How does a binder hold on to a surface where greasy side chains lie among charged and polar ones, and where helices meet a strand? Covering the former releases water, but covering the latter carries a cost unless they find new partners. That is the problem a nanobody faces at this site on a PqqD family protein from Granulicella arctica. Every structure and binding effect described here is predicted by computation, and none is measured.

The target sequence is: MTPDSTITIPKYVLSESLNDETVVLDMSSGMYFGLSPVASRFWKLLSEGLTREKIQSILLNEFDVEPTVLAADLDALLAQLEAKKLIQQPSN

The starting nanobody is: QVQLVESGGGLVQPGGRLRLSCAASGFTFTLYVMQWYRQSPGTERELVAAINTRTGKTDYGDSVKGRFTISRDNAKTTVYLEMNSLKPEDTATYYCSAYNIAFRYWGRGTQVTVSS

In silico complex, binder last:
């Protein structure tokens, strides 16, 4: 059994891609955020409904990177997005 | 809200020098890598220089190495680009950028024109 790794994007968070960059708008605050290239790829896959585990698998296949390095990078990315309330991680 | 405001661009003769500034606000400056990019009409943006604001470590594009110097002033949350021995091919709009693993931000740019 795997832990619940479903990450959701709150309904008040909207996004749009422009020139391969993603801009995210928090409708509740009126703040917007430019996503990094790595975050933009992650966000796109997340928006398509993929789990963190599936996204990590895709990125490992695309970038020939050590799994532990990618996992650490994704942890840092998720922490940054969560700190800005752009995602919600599952509750216990 | 994040703002990056470039200044210091202008018209200069070949062999001349300019100093660009990028005043940053709306984020914790020392948690981001600061960069200068440039773009000429009909081309893609290219990385000119980068600096890790916490460590001071720098990196440069091959075409500017030895001629340009990036620096930062953490107290003023400002990044500089000193451009020496300017060439006509350095003519471009220069953009300040700030990024970390999650976010990337751009300034509006400042024009540098090197013309004889």
């Amino acid at each position: 059994m795997t832990p619940d790794s479903t990450i959701t994007i709150p309904k008040y968070v909207l996004s749009e891609s422009l020139n391969d960059e993603t801009v995210v708008l928090d409708m509740s605050s009126g703040m917007y955020f430019g996503l990094s290239p790595v975050a933009s790829r992650f966000w796109k896959l997340l928006s398509e409904g993929l789990t963190r585990e599936k996204i990590q698998s895709i990125l490992l296949n695309e970038f020939d990177v050590e799994p532990t390095v990618l996992a650490a990078d994704l942890d840092a990315l998720l922490a940054q997005l969560e700190a800005k309330k752009l995602i919600q991680q599952p509750s216990n | 809200q994040v703002q990056l405001v470039e200044s210091g661009g202008g018209l200069v003769q070949p062999g001349g020098r300019l100093r660009l500034s990028c005043a940053a606000s709306g984020f914790t400056f020392t948690l981001y890598v600061m960069q200068w990019y440039r773009q000429s009409p009909g081309t893609e943006r290219e990385l000119v220089a980068a600096i890790n604001t916490r460590t001071g470590k720098t990196d440069y594009g091959d075409s500017v190495k030895g001629r340009f110097t990036i620096s930062r002033d953490n107290a003023k949350t400002t990044v500089y680009l000193e451009m020496n021995s300017l060439k006509p091919e350095d003519t471009a709009t220069y953009y300040c950028s700030a990024y970390n693993i999650a976010f990337r931000y751009w300034g509006r740019g400042t024009q540098v024109t090197v013309s004889s």

Residues are numbered sequentially along each chain, not by an antibody convention. At the outset, the binder's CDR3 loop supplies most of the interface, lying against the target's strand at Phe33 and Gly34 and the helix that runs through Asp73 and Lys84. All mutations are in the binder, and each variant is built on and compared with the incumbent, the best design so far.

What follows from Tyr105→Asp in CDR3? The predicted effect is strongly negative. Tyrosine rests against the target's Phe33, whereas the aspartate variant has no reliable docked structure. A negative charge may be poorly accommodated beside that aromatic ring.

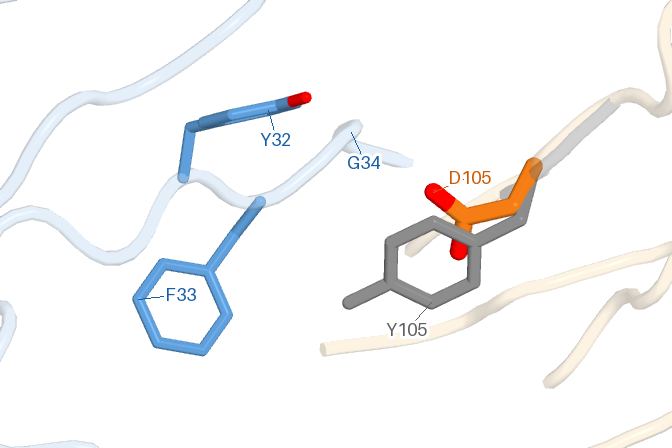
Tyr105→Asp is overlaid on the earlier pose, with the old side chain gray, the new one orange and the target's Tyr32, Phe33 and Gly34 blue. The close-ups each come from a single predicted structure, whose polar contacts are dashed; the description keeps to bonds found in a majority of the models.

How do Phe103→Gln and Tyr105→Arg fare together? The variant underperforms badly in silico. Phe103 sits among the target's Phe33, Leu35, Gln80, Leu81, Lys84 and Leu86, a largely hydrophobic pocket, and Tyr105 also touches Phe33. With polar replacements for both rings, no dependable pose emerges, though the blame cannot be divided between them.

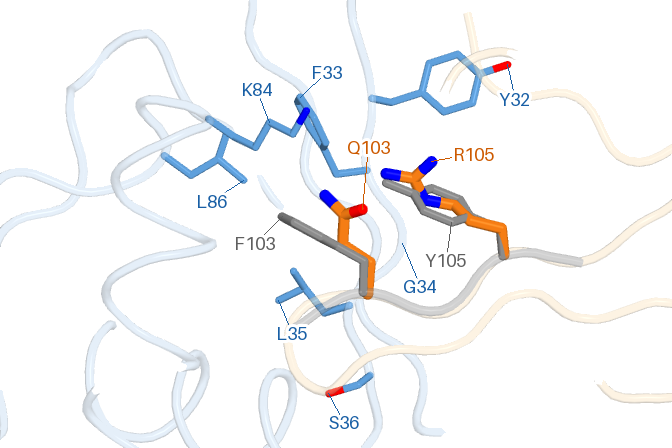
Phe103→Gln and Tyr105→Arg are overlaid on the earlier pose near target Phe33, Leu35, Lys84 and Leu86.

What does Ile101→Asp do, in the middle of CDR3? Its predicted effect is large and negative. Isoleucine lies against the target's Asp73, Ala76 and Leu77 while its backbone hydrogen-bonds to Ser36. The variant cannot be placed with confidence, plausibly because aspartate removes hydrocarbon and brings a like charge near Asp73.

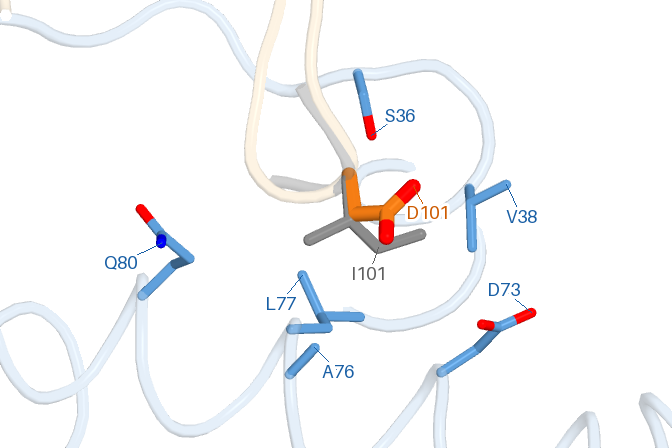
Ile101→Asp is overlaid on the earlier pose beside target Ser36, Asp73, Ala76 and Leu77.

What happens with Tyr105→Thr? It outperforms the incumbent in silico and takes its place. Threonine gives up the contact with the target's Phe33 and makes no lasting one of its own, but the binder's Tyr99 now leans on the target's Ser36 and Pro37. The benefit may therefore be indirect, arising from a shift in how the loop sits.

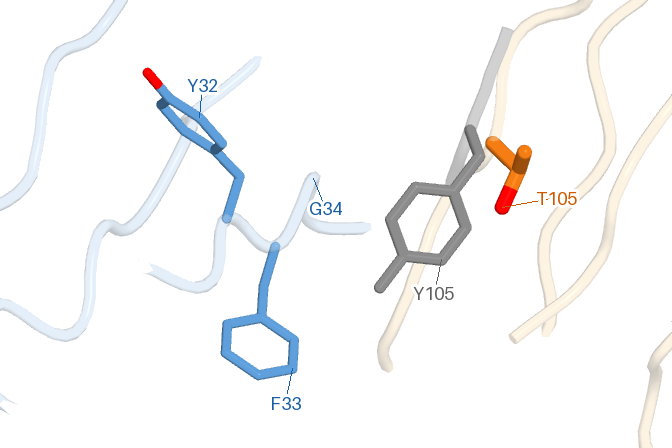
Tyr105→Thr appears with target Tyr32, Phe33 and Gly34.

How does the design respond to Phe103→Trp? The predicted effect is sharply negative. Phenylalanine fills the pocket around the target's Leu35, Leu81 and Leu86, while tryptophan yields no convincing complex. Both are aromatic, so the larger indole probably has the wrong shape for the space.

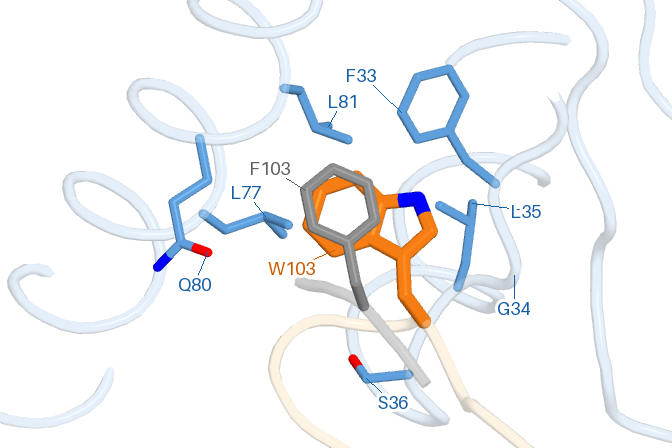
Phe103→Trp is overlaid on the earlier pose among target Phe33, Leu35, Gln80 and Leu81.

And if Ile101→His accompanies Phe103→Trp? This variant underperforms by a wide margin in silico. Neither the pocket contacts nor those of Ile101, which here include the target's Val38, can be recovered in a trustworthy pose. Tryptophan alone does similar damage, so little is learned about histidine except that it offers no rescue.

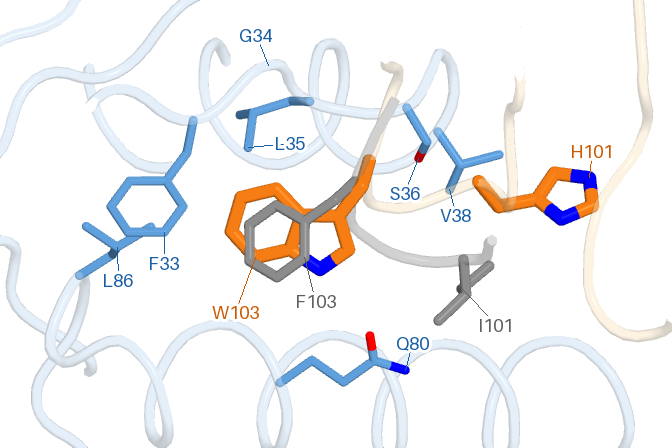
Ile101→His and Phe103→Trp are overlaid on the earlier pose near target Phe33, Leu35, Val38 and Leu86.

What comes of Tyr32→Arg in the binder's CDR1? The predicted effect is positive, and the variant becomes the incumbent. The tyrosine has no persistent partner on the target, but arginine forms a salt bridge with Asp73. Its long, positively charged side chain seems well suited to reaching this acid from outside CDR3.

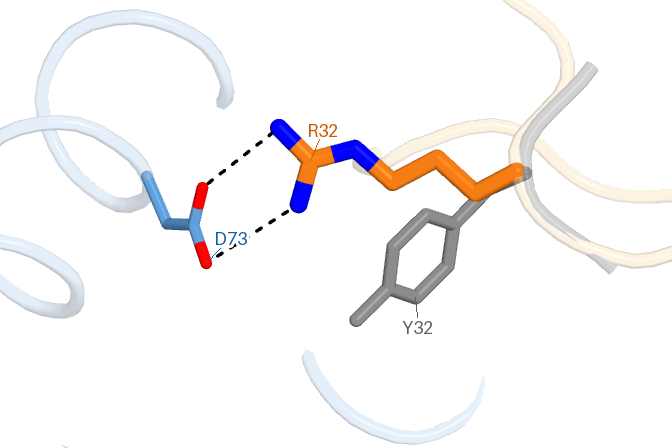
The binder's Tyr32→Arg is shown with target Asp73.

How does Ile101→Leu, an exchange of isomers, compare? It underperforms heavily in silico. Leucine keeps the backbone bond to the target's Ser36 and still touches Asp73, Ala76 and Leu77. Nearby, the binder's Asn100 loses its hydrogen bond to the target's Gln80, while Ala102 gains a backbone bond to Gln80 and contact with Leu81. Moving the side chain's branch point may reseat the loop, although these contacts hardly explain so large a penalty.

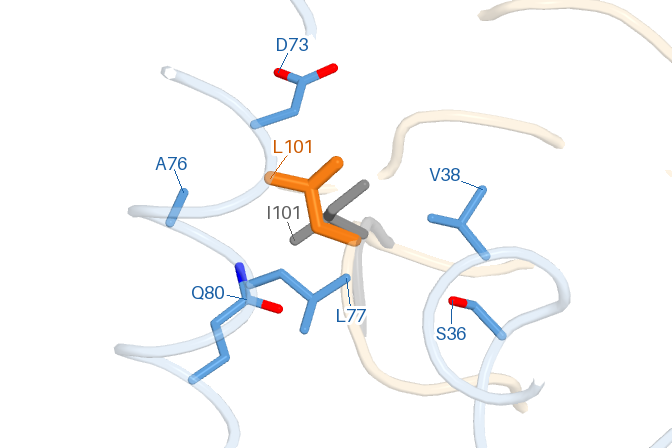
Ile101→Leu is drawn among target Ser36, Asp73, Ala76, Leu77 and Gln80.

What about Ile101→Lys? Again the predicted effect is strongly negative. Lysine retains isoleucine's contacts and adds a salt bridge to the target's Asp73. As with leucine, the binder's Asn100 releases the target's Gln80 and Ala102 bonds to it instead, now also touching Leu77 and Leu81. An extra charge pair apparently cannot substitute for isoleucine's fit.

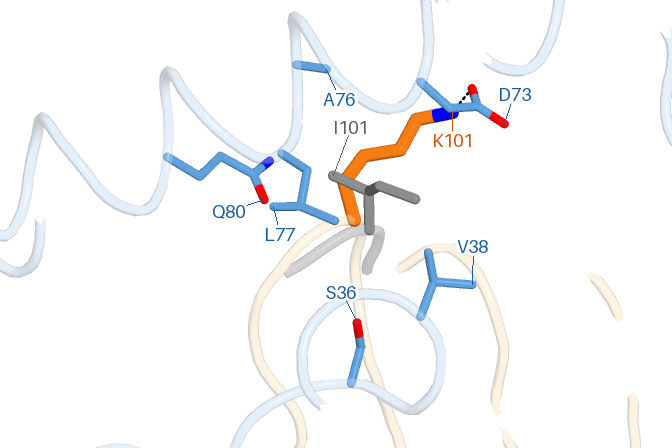
Ile101→Lys is drawn among target Ser36, Asp73, Leu77 and Gln80.

Where does Arg32→Gly leave the binder? It ends up far behind, underperforming in silico. The salt bridge to the target's Asp73 disappears, as does the hydrogen bond from the binder's framework Trp106 to the target's Glu21. This supports a role for the arginine, though glycine may also loosen CDR1.

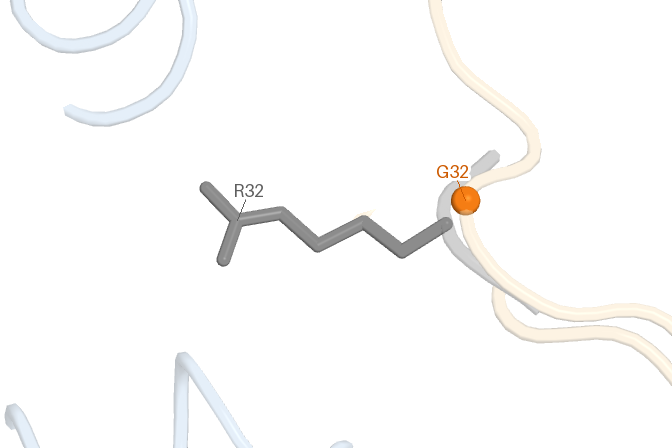
Arg32→Gly is shown with the old binder overlaid on the new pose and no target residue near enough to draw.

What is the consequence of Phe103→Tyr? The predicted effect is severely negative. In place of phenylalanine's well-defined seat, there is no reliable binding arrangement. The only addition is a hydroxyl, which presumably finds too little room or no hydrogen-bond partner among the target's leucines.

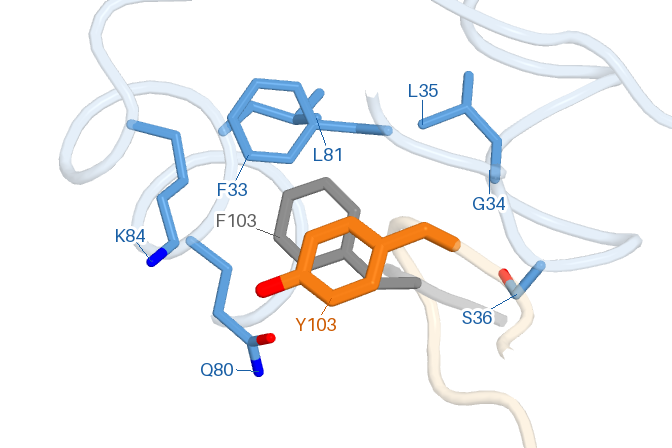
Phe103→Tyr is overlaid on the earlier pose among target Phe33, Leu35, Leu81 and Lys84.

How do Phe29→Glu in CDR1 and Arg104→Lys in CDR3 perform as a pair? They outperform the incumbent in silico, and both are carried forward. Position 29 makes no sustained target contact in either form. Lys104 preserves arginine's backbone pairing with the target's Gly34 and adds a salt bridge to Glu21, which loses its bond to the binder's Trp106. The new bridge is a plausible cause, but neither mutation is tested alone.

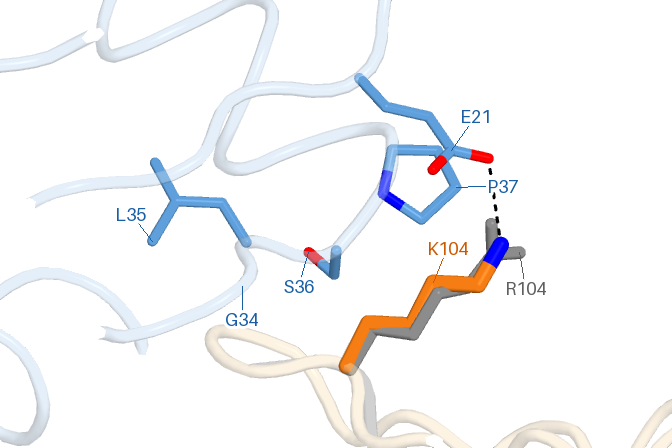
Arg104→Lys is shown with target Glu21, Gly34 and Leu35.

What results from Phe103→Tyr with Lys104→Met? The combination has a large negative predicted effect. The incumbent's pocket contacts, Gly34 pairing and Glu21 bridge give way to an uncertain pose. Methionine cannot form a salt bridge, but tyrosine is already very costly by itself, so methionine's share is unknown.

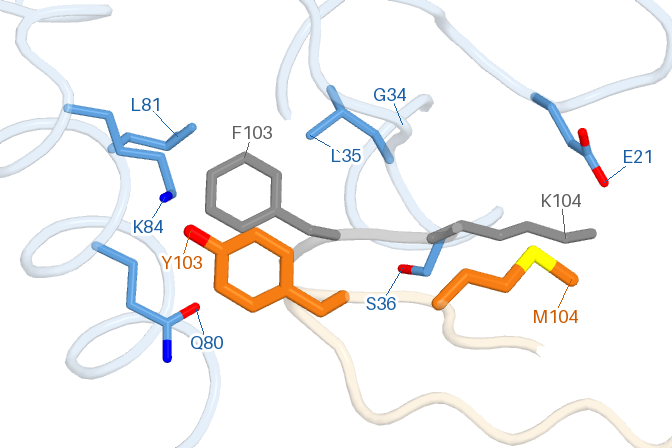
Phe103→Tyr and Lys104→Met appear near target Glu21, Gly34, Leu35 and Leu81.

How does Thr53→Val in CDR2 turn out? The predicted effect is about neutral, and the incumbent stays. Neither residue maintains contact with the target, so trading a hydroxyl for a methyl here probably leaves the interface undisturbed.

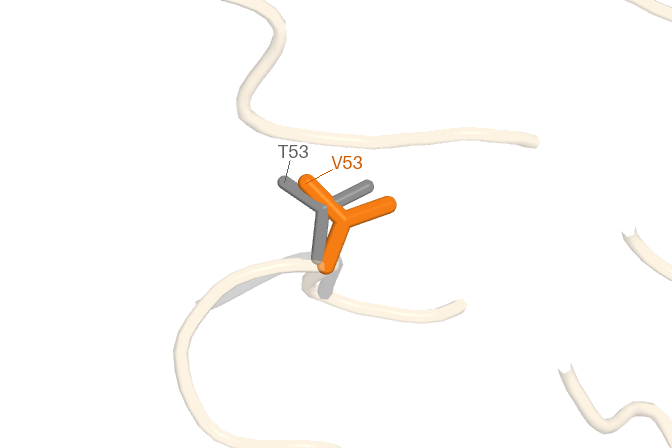
Thr53→Val is shown with no target residue in drawing range.

What does Phe103→Gly bring? In silico, it underperforms drastically. Glycine leaves nothing to occupy the pocket between the target's Phe33 and Leu81, and no credible pose is found. Together with the tryptophan and tyrosine results, this suggests that the pocket needs filling and is particular about what fills it.

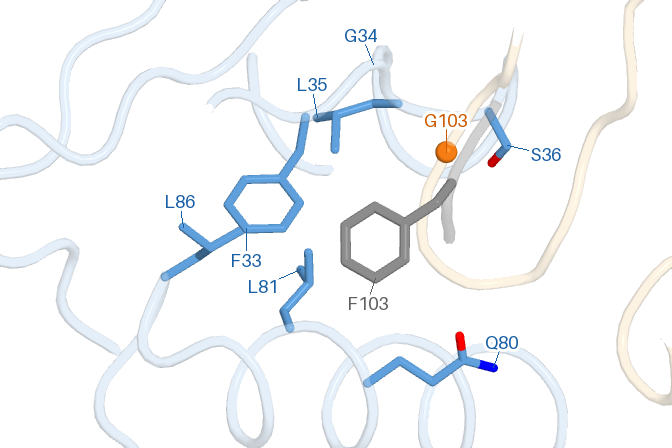
Phe103→Gly is overlaid on the earlier pose among target Phe33, Leu35, Leu81 and Leu86.

What happens when Tyr99→Phe joins Lys104→Gln? The predicted effect is strongly negative. Phe99 touches the target's Ser36 and Pro37 as tyrosine does. Gln104 keeps the backbone pairing with Gly34 but loses the salt bridge to Glu21, which pairs with the binder's framework Arg45 instead. Losing the charge at 104 may be the problem, but the missing hydroxyl at 99 cannot be excluded.

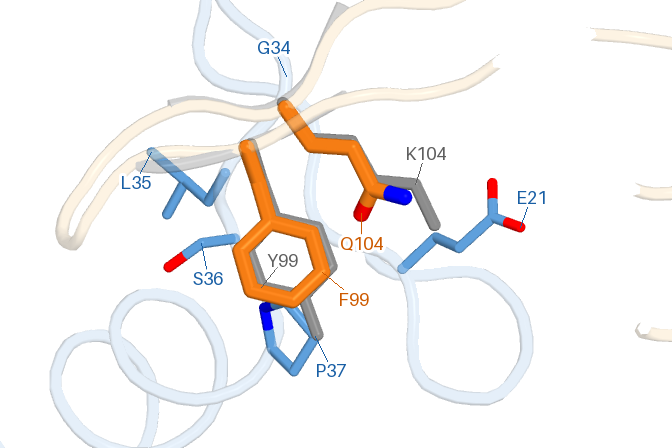
Tyr99→Phe and Lys104→Gln appear with target Glu21, Gly34, Ser36 and Pro37.

How does the pairing of Tyr99→Leu and Asn100→Tyr do? It underperforms greatly in silico. In the incumbent, Tyr99 covers the target's Ser36 and Pro37, and Asn100 hydrogen-bonds to Gln80. The variant has no well-supported pose, which could reflect the lost ring at 99, the added bulk at 100, or both.

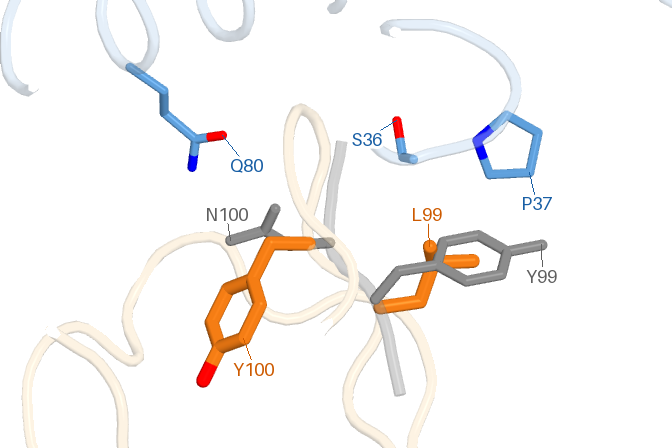
Tyr99→Leu and Asn100→Tyr appear with target Ser36, Pro37 and Gln80.

What does the reversion Thr105→Tyr do at this stage? The two designs are roughly level in silico, so threonine remains. Neither side chain holds a target contact, and tyrosine does not regain the target's Phe33. Threonine's earlier advantage thus seems to depend on the surrounding sequence, which has since changed.

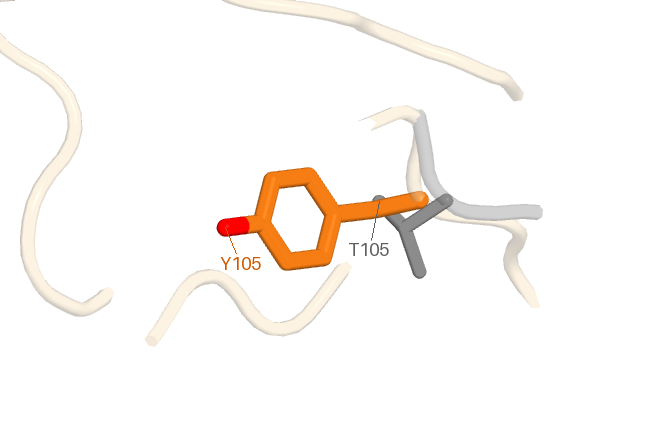
Thr105→Tyr is shown without target residues, as none lies close enough.

What is the effect of Ile101→Thr? The prediction is negative, though less so than for aspartate, leucine or lysine. Threonine keeps the backbone bond to the target's Ser36 and contact with Ala76, but loses Val38, Asp73 and Leu77. New hydrogen bonds to Gln80, from Thr101 and the binder's Ala102 backbone, apparently do not compensate. Sharing isoleucine's branch at the beta carbon may limit the damage.

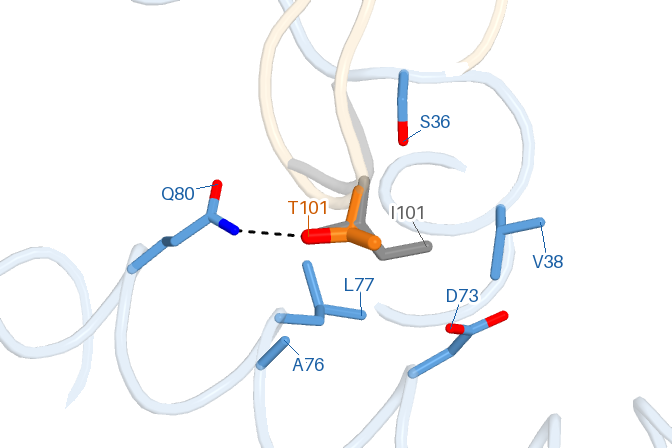
Ile101→Thr is drawn among target Val38, Asp73, Ala76, Leu77 and Gln80.

The best design overall carries Phe29→Glu, Tyr32→Arg, Arg104→Lys and Tyr105→Thr. It far outperforms the starting nanobody in silico, and its interface is predicted with confidence.

Its sequence is: QVQLVESGGGLVQPGGRLRLSCAASGFTETLRVMQWYRQSPGTERELVAAINTRTGKTDYGDSVKGRFTISRDNAKTTVYLEMNSLKPEDTATYYCSAYNIAFKTWGRGTQVTVSS

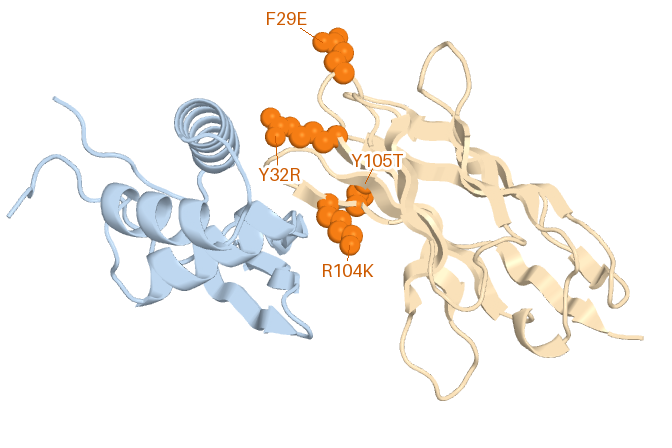
The final complex shows the target in pale blue and the binder in pale orange, with side chains that differ from the start as orange spheres.

For this target, the predictions favor a CDR3 with two closely fitted hydrophobic anchors. Binder position 103 calls for phenylalanine in the pocket lined by the target's Phe33, Leu35, Leu81 and Leu86. Position 101 calls for isoleucine against Val38, Ala76 and Leu77. Backbone bonds from binder residues 101 and 102 to the target's Ser36, and from 104 to Gly34, align the loop.

Around that core, the favored design places positive charges opposite the target's acids, with Arg32 facing Asp73 and, on less direct evidence, Lys104 facing Glu21. It also keeps Tyr99 over the target's Pro37 and Asn100 bonded to Gln80, though neither is varied alone. Position 53 accepts threonine or valine, and 105 ultimately accepts threonine or tyrosine. The predictions argue against aspartate at 101 or 105, glycine at 32, and enlarging, emptying or adding polarity to position 103. Even a close relative of either anchor is best avoided, since here added contacts do not make up for a changed shape.